# Editing a nanobody against a DUF695 protein

Our target was a DUF695 domain-containing protein from Oscillospiraceae.

Target sequence: MFFRKKDKTPKNFKIDELKFLSDEAKNAFNILEITETSQLVGKEGDNFYLDYCVESGDVADKVILYEMRTAVYFANTPKPDEKKLRWWYWKDNNTENEDLIENDNI

Starting nanobody, numbered sequentially rather than by an antibody scheme: QVQLVETGGGLVQPGGSLRLSCTASGFTSDLSIMNWVRQAPGKGLEWLSRIYERTGSTKYADSVKGRFTISRDNAKNTLYLQMNSLQPDDTAVYFCARAEVDRDTYPITVVSWGQGTQVTVSS

Computed backbone of the complex, before any changes:
């Protein structure tokens, strides 16, 4: 019986090394005491954003939410799709067969 | 519906200690932010401390930092406030209050209050 070859575990990176994150998103993770991508494995970006809003005492910029989703995708994907490393891919209306976010702003 | 009941208040001499408890009944969530608030005679509400149940993160008002400690016991669904080095100006009714963060819009809103427990610090 052959066991199935598993996908390679994603490499662990420091959050500060992630070029697709803004300095503000990196600082938000640091405030949550998250410094490495291994801490994002099996987690949800929306929960990190929620926690950041609680710690900061204010509703943070929604771009931070989208960047946190991007970081979680990266941390859970051995070979990430470059298009999915763009924070605007992770806006709330960008999940189905169409990108309706650009149309809704009008 | 969550109901909150405070216990552990009483009369204590200056320099003494008390531990307040707040037991929650009903549904709770890890999105709860549990708070201690007090109201001294003739004064407004003063926020003292909170614990964010999802992460365990705590914060304190400067007036109580270093003297008061907030904690929780998840198994007993009970919030605690350990109060040390009590002074007469700590005399107040102490309330626990549950706030929630809205997952969709992220504001923090107080959703329940206990009835309060009296703490009196007097020689």
């Amino acid at each position: 019986m052959f066991f199935r070859k598993k996908d390679k575990t994603p490499k662990n990176f420091k959050i500060d090394e992630l070029k697709f994150l803004s300095d503000e998103a990196k600082n938000a993770f640091n405030i949550l005491e998250i410094t490495e991508t291994s801490q994002l494995v099996g987690k949800e970006g929306d929960n990190f954003y929620l926690d950041y809003c609680v710690e900061s005492g204010d509703v943070a910029d929604k771009v931070i939410l989208y960047e946190m989703r991007t970081a979680v995708y990266f941390a859970n994907t051995p070979k990430p799709d470059e298009k999915k490393l763009r924070w605007w891919y992770w806006k709330d209306n960008n999940t189905e067969n169409e990108d309706l976010i650009e149309n809704d702003n009008i | 519906q969550v109901q909150l009941v405070e216990t552990g208040g009483g009369l204590v001499q200056p320099g003494g200690s008390l531990r307040l408890s707040c037991t929650a009944s009903g549904f709770t969530s890890d999105l709860s932010i549990m708070n201690w608030v007090r109201q001294a005679p003739g004064k407004g509400l003063e926020w003292l401390s909170r614990i964010y149940e999802r992460t365990g993160s705590t914060k304190y008002a400067d007036s109580v930092k270093g003297r008061f400690t907030i904690s929780r016991d998840n198994a007993k669904n009970t919030l605690y406030l350990q109060m040390n080095s009590l002074q007469p100006d700590d005399t107040a009714v102490y309330f626990c209050a549950r706030a929630e963060v809205d997952r969709d819009t992220y504001p923090i809103t107080v959703v329940s209050w206990g009835q309060g427990t009296q703490v009196t610090v007097s020689s």

Every structure and outcome here came from computation, and nothing was measured at the bench.

## CDR2 and the target helix

Let's begin with Y52F. The binder's Tyr52 hydrogen-bonded to target Asp51 and rested against both Asp51 and Val54. Removing its hydroxyl gave a predicted gain, and this mutant became the current lead. Phe52 gave up the hydrogen bond, kept both neighbours and added target Leu50. Over in CDR3, Pro107 now met target Val59, and Ile108 met target Val54 and Gly57. A purely nonpolar ring probably suited the greasy patch formed by Leu50 and Val54.

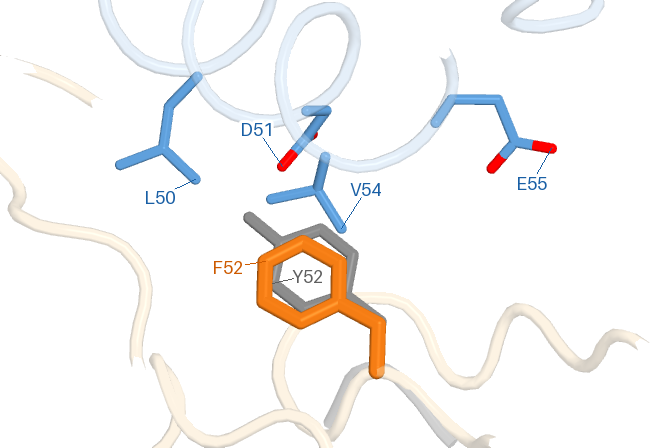
Y52F, with the old side chain gray, the new one orange, and target Leu50, Asp51, Val54 and Glu55 blue. Dashes in these pictures mark polar contacts in a single prediction; some don't hold up in repeat predictions, and the text doesn't count them.

## CDR3 and its nonpolar contacts

Now consider Y106W/I108S. The binder's Tyr106 lay against target Tyr49, Leu50, Cys53, Val59 and Lys62, while Ile108 touched target Val54 and Gly57. The predicted loss was large, and the nanobody could no longer be placed reliably. Tryptophan may have been too bulky, or serine too small and polar, but we could not separate the two.

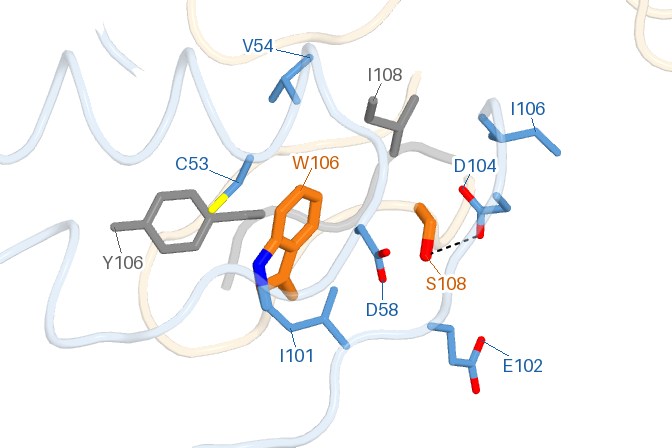
Y106W/I108S, shown with target residues including Cys53, Val54 and Asp58.

Y106E exchanged that same ring, with its largely nonpolar surroundings, for an acid. This mutant scored far below the current lead and had no dependable binding geometry. Burying a charge there would presumably cost the water around it while giving up the ring's packing.

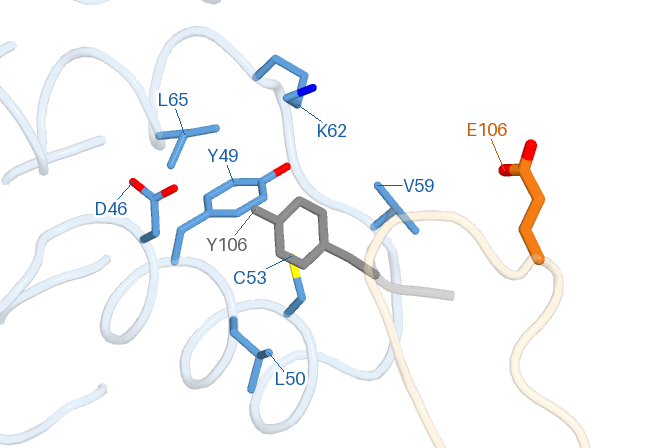
Y106E laid onto the current lead's pose, near target Tyr49, Leu50, Cys53, Val59 and Lys62.

## Around target Leu50 and Glu55

In CDR1, L31G removed a side chain that leaned on target Leu50. The predicted effect was strongly negative, leaving no trustworthy complex to inspect. Glycine offers almost no packing surface and frees the backbone, so it may have loosened the loop.

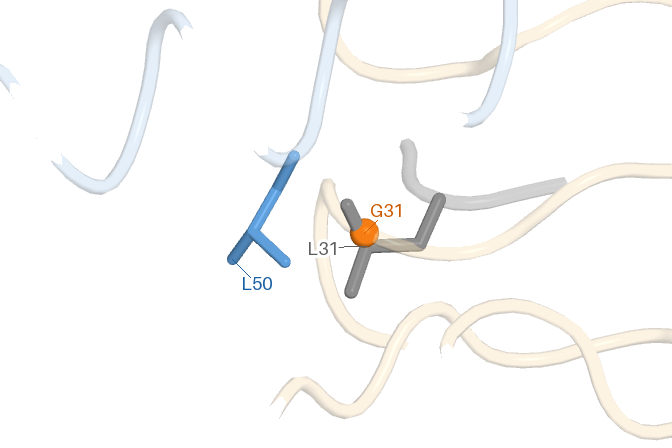
L31G beside target Leu50.

What about K59R? The binder's Lys59 formed a salt bridge with target Glu55 and a hydrogen bond to its backbone. The edit was predicted to be harmless, but offered no advantage and was not kept. Arg59 held the salt bridge without the backbone bond, suggesting that either positive side chain could serve.

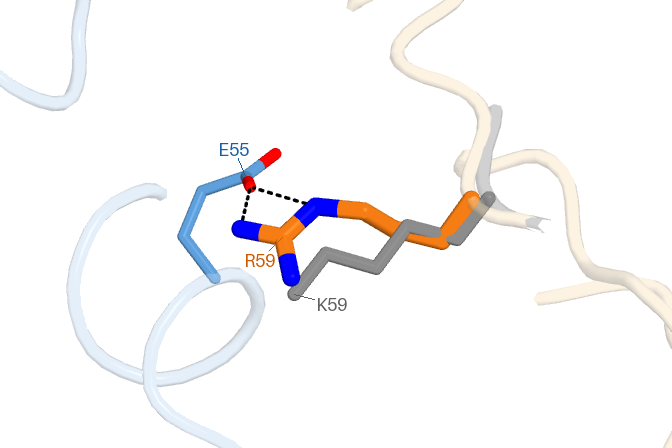
K59R beside target Glu55.

L31I/D102S changed two binder residues near target Leu50: Leu31, which pressed against it, and Asp102, which only grazed it. Together, the edits were expected to reduce affinity sharply. With no reliable structure, this mutant alone could not tell us which edit mattered.

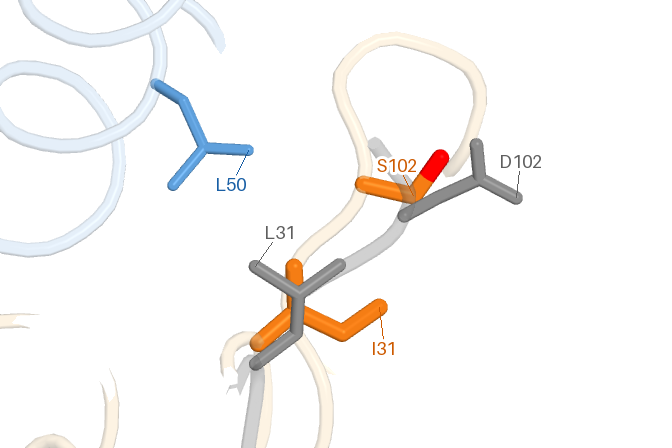
L31I/D102S overlaid on the current lead's pose, with target Leu50.

L31F put an aromatic ring where the binder's leucine met target Leu50. It was predicted to be very harmful, and the nanobody's placement became uncertain. Being nonpolar was apparently not enough, perhaps because the larger, rigid ring did not fit.

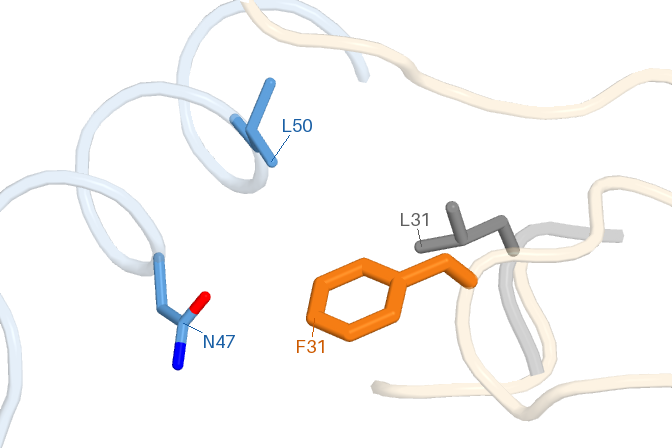
L31F with target Asn47 and Leu50.

Then came L31I alone, moving the branch point of the side chain that touched target Leu50. It scored about level with the current lead and was not retained. Ile31 made no lasting target contact, although binder Lys59 gained packing against target Glu55. So position 31 may have needed a medium-sized aliphatic residue to shape the loop more than it needed that particular contact.

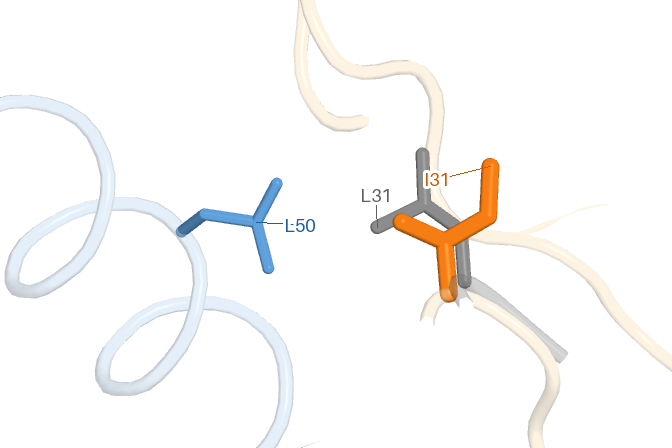
L31I next to target Leu50.

## CDR2 and target Asp51

F52Y/E53G restored the hydroxyl to the binder ring lying against target Leu50, Asp51 and Val54, and removed a glutamate that had no persistent target partner. The result was a predicted loss. Tyr52 regained its hydrogen bond to target Asp51 but left Leu50, and binder Ile108 lost target Val54 and Gly57. This largely reversed what we saw with Y52F, pointing to the hydroxyl, although the glycine could also have contributed.

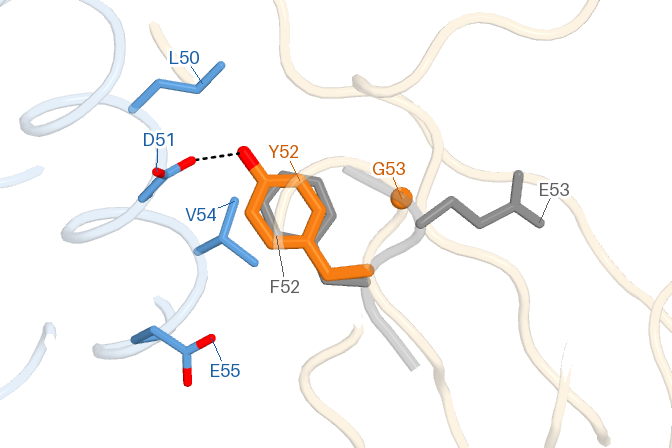
F52Y/E53G with target Leu50, Asp51, Val54 and Glu55.

Next door, R54N replaced a binder arginine that lay along target Asn47 and formed a salt bridge with Asp51. The mutant scored far below the current lead, with no convincing bound arrangement. Asparagine is shorter and neutral, so losing the charge pair was a likely cause.

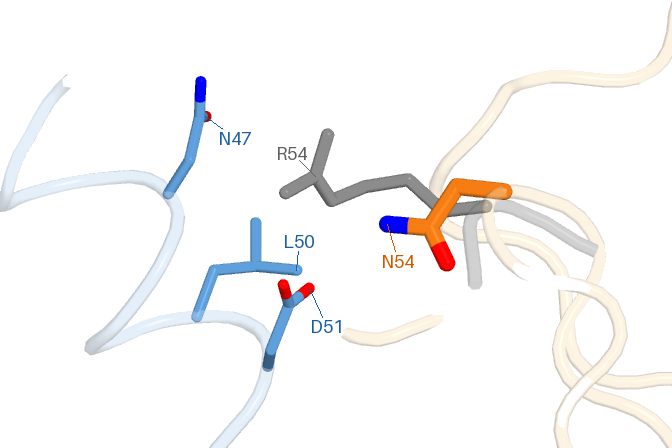
R54N superimposed on the current lead's pose, with target Asn47, Leu50 and Asp51.

## Along the CDR3 loop

D102S by itself changed the binder aspartate that just brushed target Leu50. The predicted effect was negative. Ser102 still only brushed Leu50, but binder Phe52 and Tyr106 both lost that residue, and binder Arg103 traded its hydrogen bond to target Asn47 for a salt bridge with Asp46. Asp102 may therefore have helped position its neighbours. Since L31I alone was neutral, the serine probably contributed to the larger loss when the two were paired.

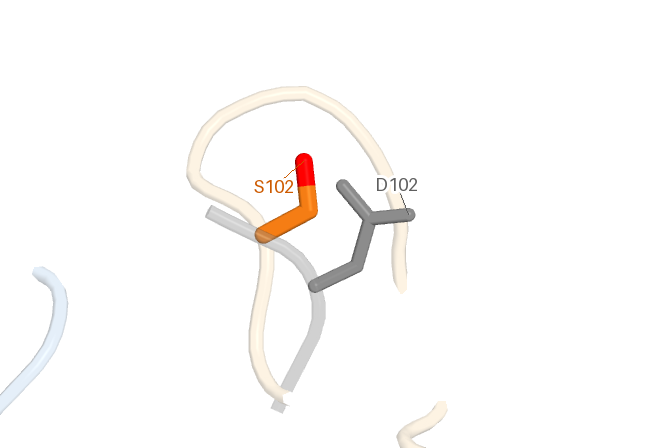
D102S, with no target residue near enough to draw.

Take R103Y/I108P next. The binder's Arg103 hydrogen-bonded to target Asn47 and touched Leu50, while Ile108 covered target Val54 and Gly57. This pair brought a large predicted loss and no well-defined complex. Tyrosine might have failed to replace arginine's flexible reach, or proline might have distorted the backbone; neither edit was tried alone.

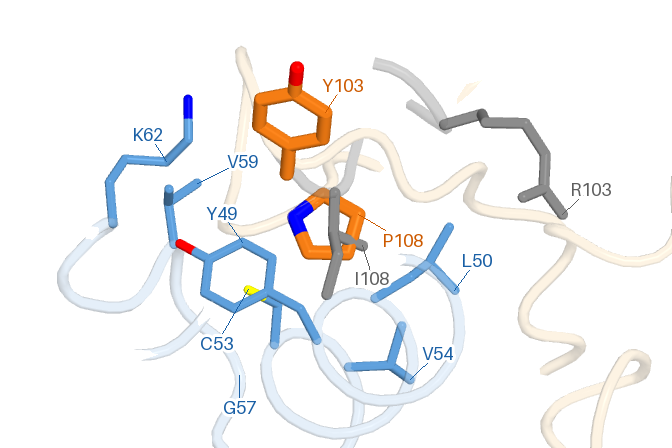
R103Y/I108P laid onto the current lead's pose, with target residues including Leu50, Val54 and Gly57.

Y106F took only the hydroxyl from the binder ring nestled among target Tyr49, Leu50, Cys53, Val59 and Lys62. It was expected to reduce affinity. Phe106 lost Cys53 and Val59, binder Pro107 also left Val59, and Ile108 left target Gly57, though Lys59 gained packing on target Glu55. The hydroxyl had no identified hydrogen bond to the target, but perhaps helped seat the ring. Notice that the same chemical change had opposite predicted effects at binder positions 52 and 106.

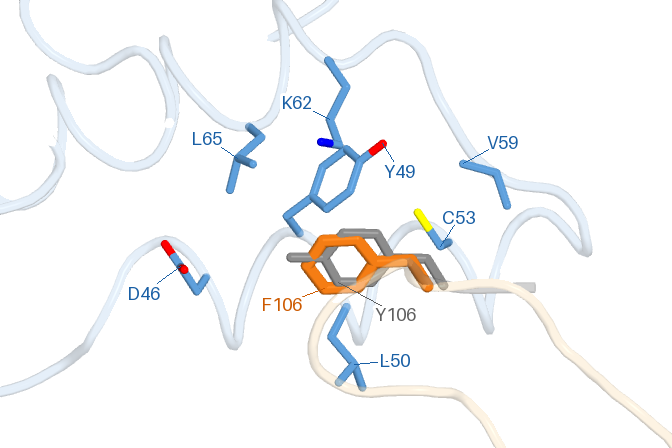
Y106F among target residues including Tyr49, Leu50, Cys53, Val59 and Lys62.

In D102S/P107L, the binder's Asp102, at the fringe of target Leu50, changed along with Pro107, which touched target Val59. The mutant scored above the current lead and replaced it, carrying both edits forward alongside Y52F. Leu107 kept the Val59 contact, while Ser102 had no stable target partner. Binder Lys59 gained packing against target Glu55, and Ile108 lost target Gly57.

Because D102S alone was unfavorable, the leucine probably drove the gain, at least with serine present. The contacts did not explain it clearly, but a longer nonpolar side chain or a freer backbone may have fitted Val59 better.

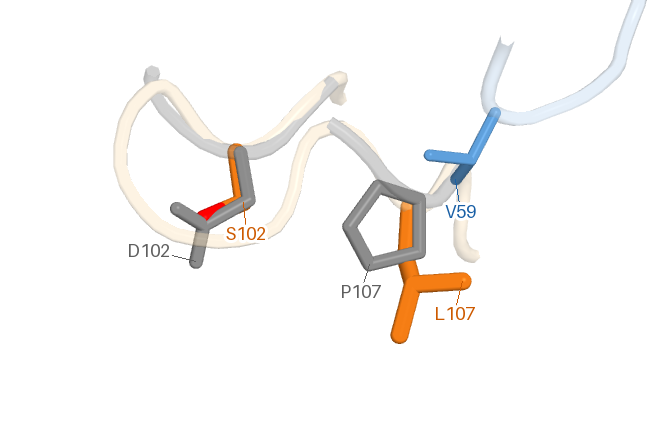
D102S/P107L with target Val59.

## Binder Tyr106 and the neighbouring loops

Y106L offered an aliphatic side chain in place of the ring, which still touched target Tyr49, Leu50, Cys53, Val59 and Lys62. The edit was predicted to be harmful. Leu106 kept those partners except Lys62, but binder Ile33 and Ile108 both lost target Val54, and Leu107 lost target Val59. Tyrosine's length and shape seemed to support packing well beyond its own site.

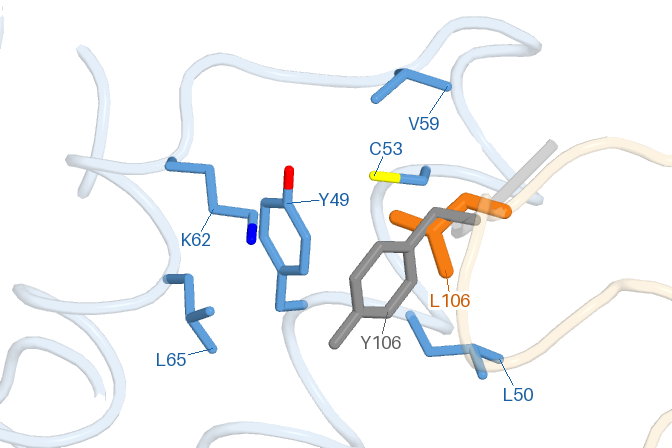
Y106L amid target Tyr49, Leu50, Cys53, Val59, Lys62 and Leu65.

R54L/Y106I replaced both that broadly packed tyrosine and the binder arginine that met target Asn47 and Asp51. Predicted affinity fell steeply, and no credible docking emerged. Losing a salt bridge and an aromatic ring together was a plausible explanation, though their shares were unknown.

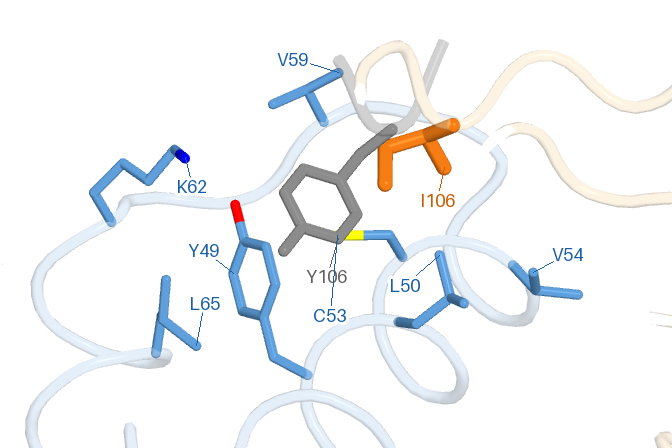
The Y106I edit, with target residues including Tyr49, Cys53, Val59 and Lys62.

R54N/S57I altered two polar contacts in CDR2: Arg54's salt bridge to target Asp51 and Ser57's hydrogen bond to target Glu55. The predicted effect was strongly negative, and the binding mode was unresolved. R54N alone had already caused a large loss in the previous lead, so we learned little about isoleucine at position 57.

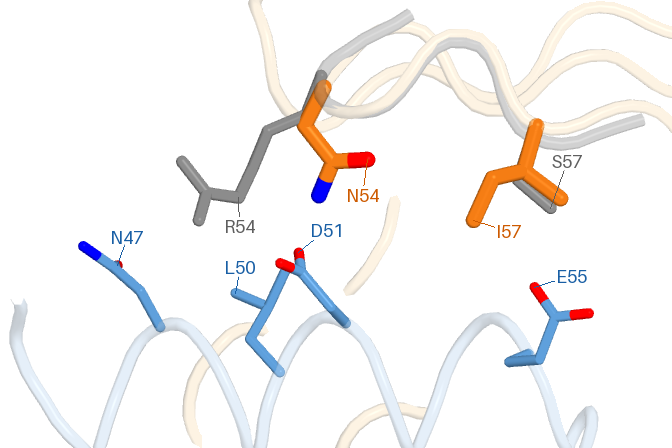
R54N/S57I overlaid on the current lead's pose, with target Asn47, Leu50, Asp51 and Glu55.

I33L/Y106N reshaped the CDR1 residue resting on target Val54 and put a small amide where Tyr106 spanned target Tyr49, Leu50, Cys53, Val59 and Lys62. It scored below the current lead. Leu33 hardly reached Val54, and Asn106 retained only Tyr49 and Cys53. Binder Arg50 also lost its hydrogen bond to the target's Val54 backbone, and Lys59 its packing on target Glu55. Thinner packing at either edited site could have been responsible.

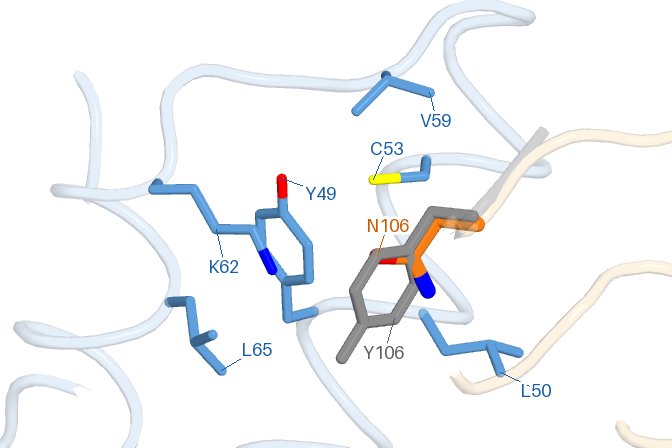
The Y106N edit, with target residues including Tyr49, Leu50, Cys53 and Lys62.

## What this target wants from a binder

The best design overall carried Y52F/D102S/P107L. It scored far above the starting nanobody, and its interface was predicted with confidence.

Its sequence: QVQLVETGGGLVQPGGSLRLSCTASGFTSDLSIMNWVRQAPGKGLEWLSRIFERTGSTKYADSVKGRFTISRDNAKNTLYLQMNSLQPDDTAVYFCARAEVSRDTYLITVVSWGQGTQVTVSS

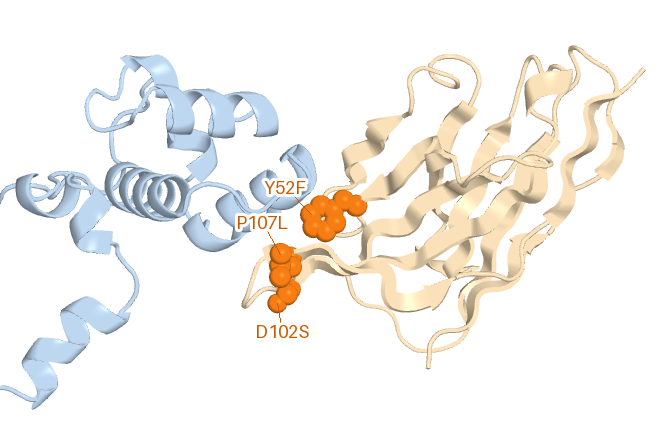
The whole final complex, with the target pale blue, the binder pale orange and the side chains changed from the start as orange spheres.

So what should we take away? The predictions favored nonpolar cover for target Leu50, Val54 and Val59. On the binder, that meant phenylalanine at 52, leucine at 107 (tested only alongside Ser102) and a medium-sized aliphatic residue at 31, with Ile33, Val101 and Ile108 adding packing. At 106 they favored tyrosine over every replacement tried.

Around that core, they favored designs that answered the target's acids with positive charge. Binder Arg54 paired with target Asp51, while Arg50, Ser57 and either lysine or arginine at 59 engaged target Glu55.

They argued against glycine or phenylalanine at binder position 31, losing the arginine at 54, placing an acid at 106, and making D102S on its own. Serine or proline at 108 also looked risky, although each appeared only with another edit.